# Fitting a helical minibinder to a Rhodoferax DUF2267 protein

The binder covers a largely helical surface of a DUF2267 domain-containing protein from Rhodoferax. Two stretches of the target, distant in sequence, form a patch of leucine, isoleucine and valine side chains with a few arginines among them. An 84-residue minibinder lays two helices across it. All structures and binding outcomes here come from computation, and none is an experimental measurement.

Target sequence: MTTAAHSTAHESIHGTLTQRAGDTPDVAAVLEAVGSTWQTMAAQLEPVIGVRGVSVLLNRALYLTVKSYPWLTPTNAQEAADAMENIKLRFVGRTALEAAEGGCALLVTFTELLASLIGESLTERLLACVWLPPSPPFEQDTHHD

Starting binder: DDDDDDDDERREEIERILEMIRRLFRLILAVILKYKESAKKDPRKRKKFRKKRKKNRQKIQDLIEMYIRLQDEDAAEEFLRELQ

Each round mutates the running best, initially the starting binder, and is judged against it.

## Round 1: I to M at position 64

Binder I64, on the second helix, packs against target I49, L57 and L117, bridging both stretches. With methionine, the modelled interface deteriorates, and the mutation is dropped.

M64 keeps target I49 and L57 and reaches G53, but loses L117. A branched side chain probably fills this junction better than a flexible, unbranched one.

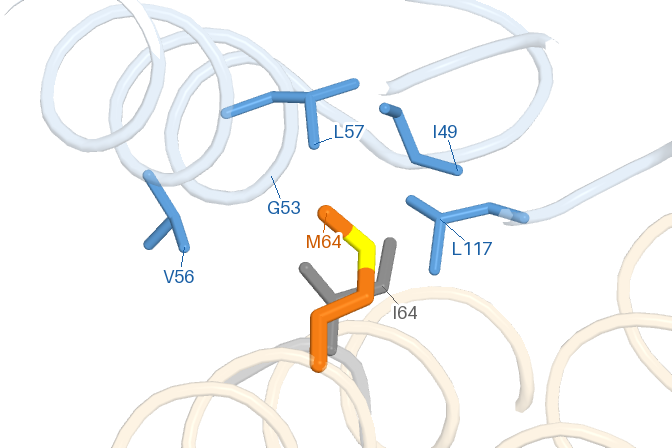
I to M at position 64 near target I49, G53, V56, L57 and L117, with the old side chain gray, the new one orange and target residues blue. Dashes in these pictures mark polar contacts in a single prediction; only those that persist from model to model count as bonds in the text.

## Round 2: Q to A at position 71

Farther along that helix, binder Q71 only grazes target R60. Alanine leaves the modelled interface essentially unchanged, so glutamine stays.

A71 has no lasting contact with the target, which suggests that the glancing contact contributes little.

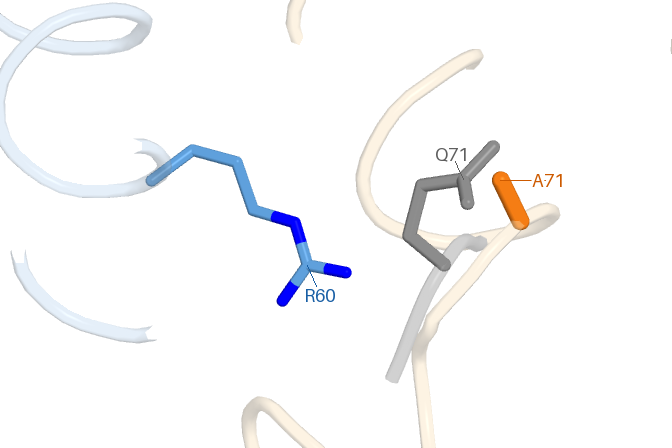
Q to A at position 71, beside target R60.

## Round 3: R to K at position 23, I to V at position 60, Q to E at position 61

Binder R23, on the first helix, has no stable target contact. On the second, binder I60 rests on target I49, while binder Q61 packs against target I49 and R52 and hydrogen-bonds to the R52 backbone. The modelled interface improves, and this triple mutant becomes the running best.

K23 remains out of contact, and V60 still meets target I49. E61 packs against target G50 and R52, keeping the backbone bond. The binder also shifts: its L18 leaves target L117, while its F25 and R26 engage that residue. A negative charge near target R52 may help, but no mutation can be credited individually.

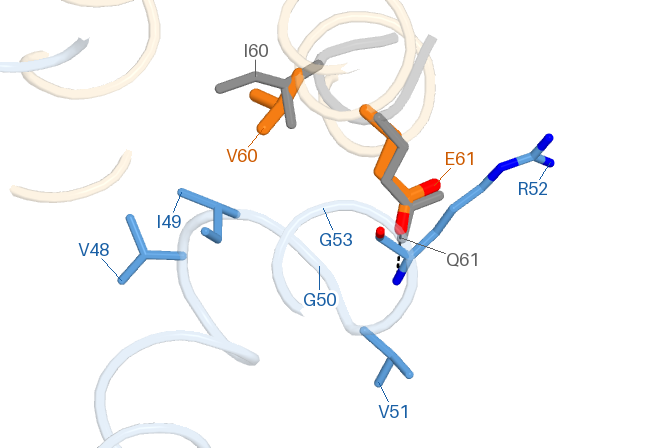
Q to E at position 61 and I to V at position 60, with target V48, I49, G50, V51, R52 and G53.

## Round 4: Y to F at position 67

Binder Y67 lies against target L117 and hydrogen-bonds to S116, including its backbone. Phenylalanine makes the modelled interface deteriorate, and tyrosine is retained.

F67 preserves the packing but has no hydroxyl for hydrogen bonding. In this version of the binder, those bonds appear to help secure the second helix.

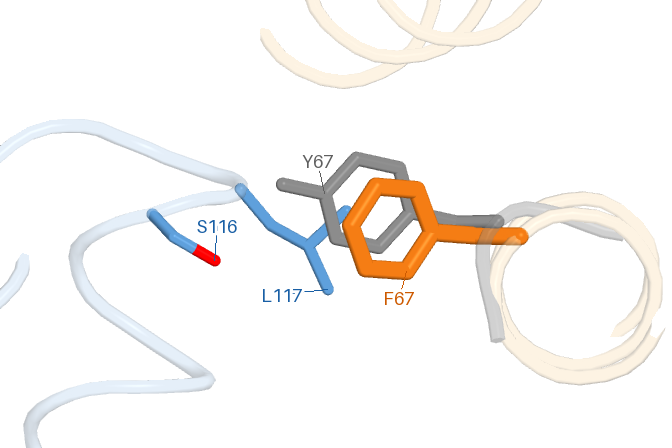
Y to F at position 67, with target S116 and L117.

## Round 5: F to L at position 25

From the first helix, binder F25 touches target I49, L117 and I118. The modelled interface holds steady with leucine, and the running best stands.

L25 gives up target I49 but keeps the other contacts, as neighbouring hydrogen bonds rearrange. An aromatic ring seems unnecessary here.

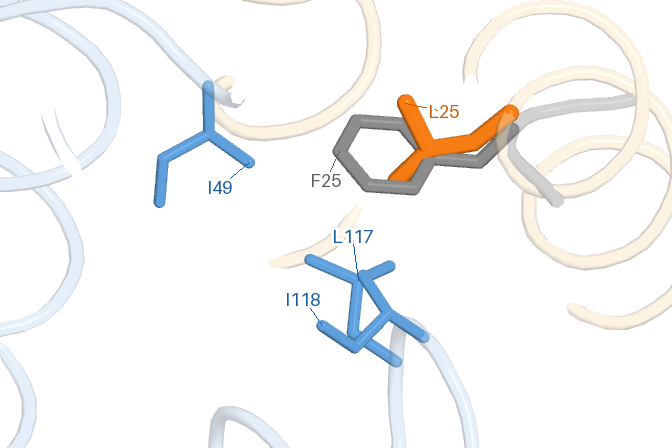
F to L at position 25, among target I49, L117 and I118.

## Round 6: I to M at position 32

Binder I32 makes only marginal contact with target V48. When it becomes methionine, the modelled interface deteriorates, so the mutation is set aside.

M32 merely brushes target P47 and V48, while binder L33 loses its contact with V48. The longer side chain may disturb nearby packing, though the contacts give no firm explanation.

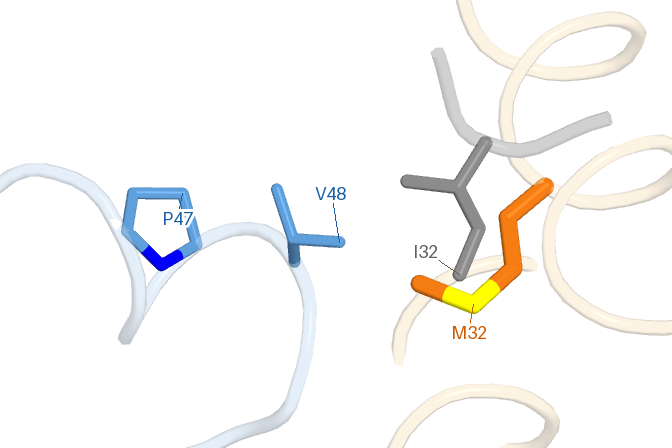
I to M at position 32, near target P47 and V48.

## Round 7: L to Q at position 29

Binder L29 sits among target V48, I118 and L122. Glutamine causes the modelled interface to deteriorate sharply and is not kept.

Q29 only skims target L122 and R125. The binder moves, regaining some contacts of the starting design while its R26 lets go of target L117 and I118. A polar amide is probably a poor match for this hydrophobic cluster, which offers it few hydrogen-bond partners.

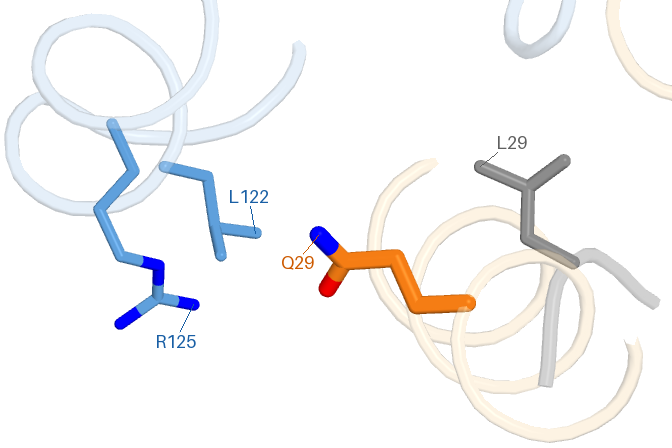
L to Q at position 29 near target L122 and R125, with the old binder laid onto the new pose.

## Round 8: L to A at position 33

One turn onward, binder L33 packs against target V48, L122 and L126. The modelled interface deteriorates with alanine, and leucine remains.

A33 makes no steady contact, and binder R26 and L29 both lose target I118. The leucine therefore seems to cover hydrophobic surface and help seat the rest of the first helix.

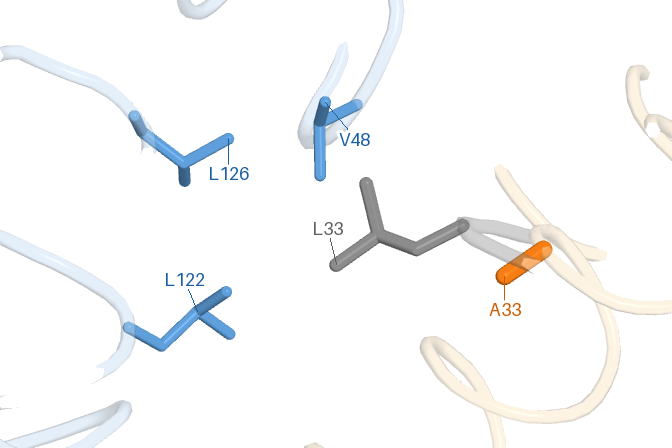
L to A at position 33, with target V48, L122 and L126.

## Round 9: L to A at position 29

Binder L29, in contact with target V48, I118 and L122, now becomes alanine. The modelled interface deteriorates by a wide margin, leaving the running best as it was.

A29 scarcely reaches target V48 and L122, and binder L33 loses both. New salt bridges to target R52 do not compensate. Taken with glutamine, this suggests that position 29 needs both bulk and hydrophobic character.

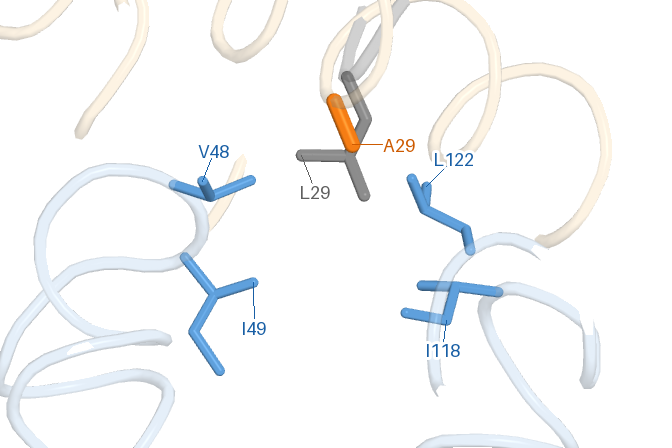
L to A at position 29, among target V48, I49, I118 and L122.

## Round 10: Y to R at position 67

Arginine replaces binder Y67, which hydrogen-bonds to target S116 and packs against L117. A large deterioration of the modelled interface follows, and the mutation is discarded.

R67 still touches target L117 but forms no bond to S116, and several first-helix contacts disappear. Since phenylalanine costs less, an uncharged ring probably suits this spot better than a flexible, charged chain.

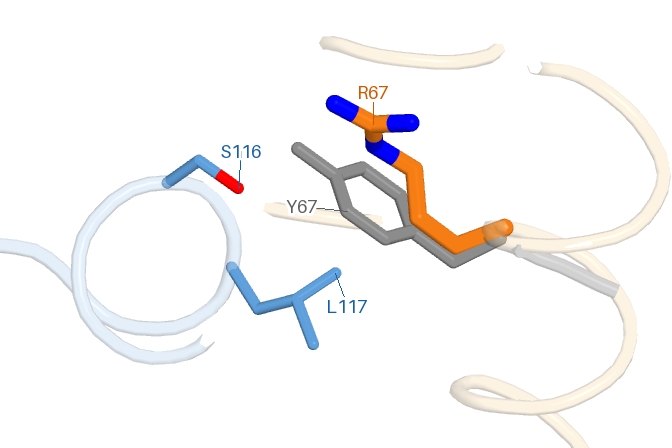
Y to R at position 67, beside target S116 and L117.

## Round 11: F to M at position 25

Binder F25, resting on target I49, L117 and I118, is exchanged for methionine. Here the modelled interface deteriorates, so phenylalanine stays.

M25 contacts target V48, I49, I118 and L122 but leaves L117. The binder shifts, and its R26 and L29 lose target I118. Methionine may draw the helix into a less favorable placement, so a wider reach need not mean a better fit.

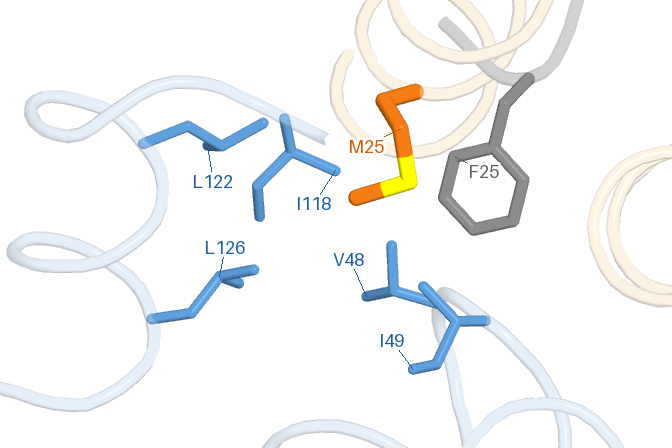
F to M at position 25 with target V48, I49, I118, L122 and L126, the old binder laid onto the new pose.

## Round 12: I to L at position 32, E to F at position 61, Y to N at position 67

Binder I32 grazes target V48. Binder E61 packs against target G50 and R52 and bonds to the R52 backbone, while binder Y67 engages target S116 and L117. With all three replaced, the modelled interface deteriorates severely, and none is carried forward.

L32 packs against target V48, F61 against R52 and V56, and N67 against L117. The hydrogen bonds from positions 61 and 67 vanish, as does the salt bridge between binder E65 and target R52. Losing these polar links is a plausible cause, but the blame cannot be divided.

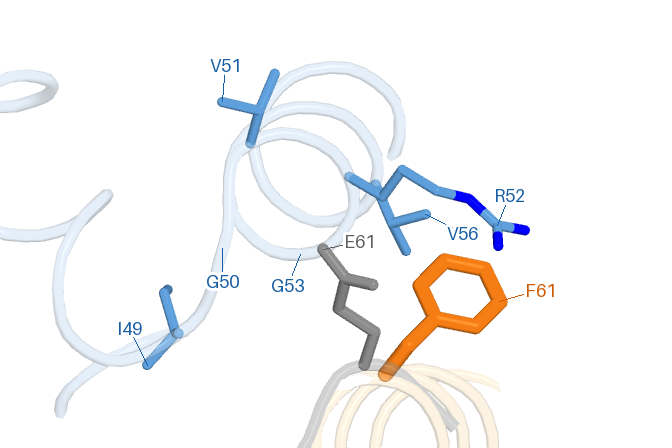
E to F at position 61, with target I49, G50, V51, R52, G53 and V56.

## Round 13: R to A at position 26, R to I at position 53, Y to F at position 67

Binder R26 hydrogen-bonds to the backbone of target L117 and I118 and packs against I118. Binder R53 touches target P47, and binder Y67 meets target S116 and L117. This combination makes the modelled interface deteriorate and is dropped.

A26 loses steady contact, I53 hardly reaches target P47, F67 keeps only target L117, and the binder shifts. Phenylalanine alone gives a setback in round 4, so the result does not establish what either arginine contributes.

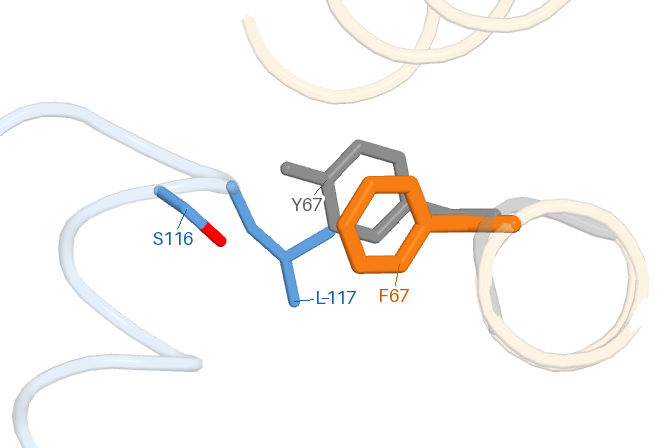
Y to F at position 67, next to target S116 and L117.

## Round 14: F to V at position 25

Valine takes the place of binder F25, which contacts target I49, L117 and I118. The modelled interface improves, making this the running best.

V25 touches only target L117. Binder R26 gains a bond to the target S116 backbone, and binder R57 now packs against target P47 and V48. With leucine neutral and methionine unfavorable, a short, branched side chain may give neighbouring residues room to settle.

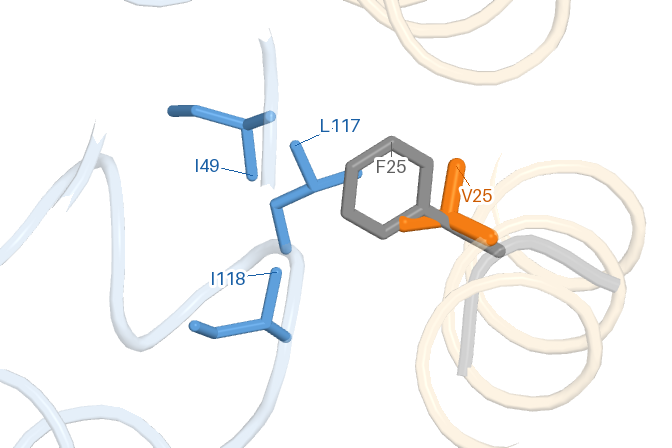
F to V at position 25, with target I49, L117 and I118.

## Round 15: Y to F at position 67

In the binder carrying V25, Y67 hydrogen-bonds to target S116 and packs against L117. Phenylalanine produces no appreciable change in the modelled interface, and tyrosine stays.

F67 retains only the packing, while binder R22 picks up a bond to the target S116 backbone. That may compensate, and tyrosine here already lacks the backbone bond it has in round 4. The hydroxyl's value seems to depend on its surroundings.

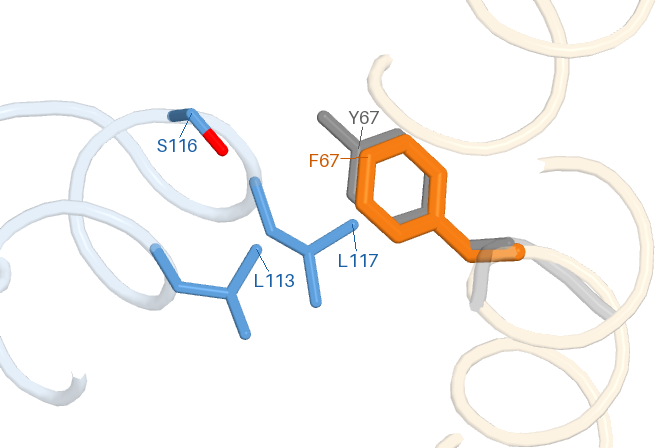
Y to F at position 67, with target L113, S116 and L117.

## Round 16: R to K at position 11

Binder R11, early in the first helix, has no persistent target contact. With lysine the modelled interface is about the same, and the mutation is not adopted.

K11 also stays clear of the target. Binder R57 loses target I49 and G50 without evident cost, and a swap that preserves charge away from the interface is expected to matter little.

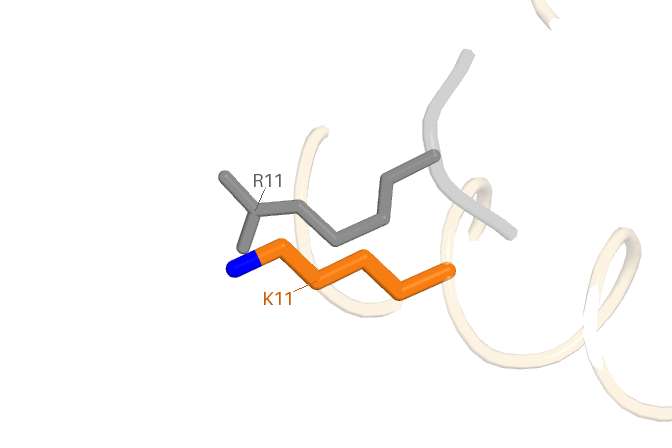
R to K at position 11, with no target residue close enough to be drawn.

## What this target wants from a binder

The best design overall comes from round 14. It carries K23, V25, V60 and E61, and its confidently predicted interface improves on the starting one.

Final binder: DDDDDDDDERREEIERILEMIRKLVRLILAVILKYKESAKKDPRKRKKFRKKRKKNRQKVEDLIEMYIRLQDEDAAEEFLRELQ

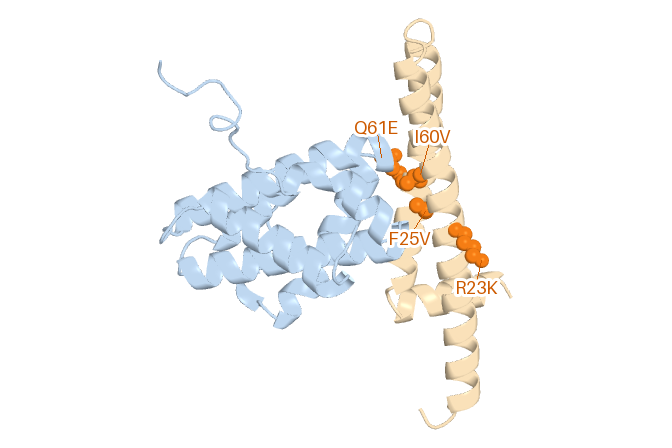
The whole final complex, with the target pale blue, the binder pale orange and side chains that differ from the start as orange spheres.

On the binder's first helix, the predictions favor leucine at positions 29 and 33, facing the hydrophobic patch around target L122, and a compact valine at position 25 against target L117. On the second, they favor isoleucine at position 64 and an aromatic ring at position 67, where tyrosine is the safer choice. Binder I68 adds packing against target V56, L57, R60 and L113, though it is never varied.

Polar contacts surround this core. Binder R26 bonds to the backbone of target S116 and L117, binder R57 to the target P47 backbone, and binder E61 and E65 engage target R52. Keeping them is reasonable, although none is tested alone. Binder positions 11 and 71 tolerate the mutations tried.

The predictions argue against shrinking binder position 29 or 33, making 29 polar, putting arginine at 67, or placing methionine at 25, 32 or 64.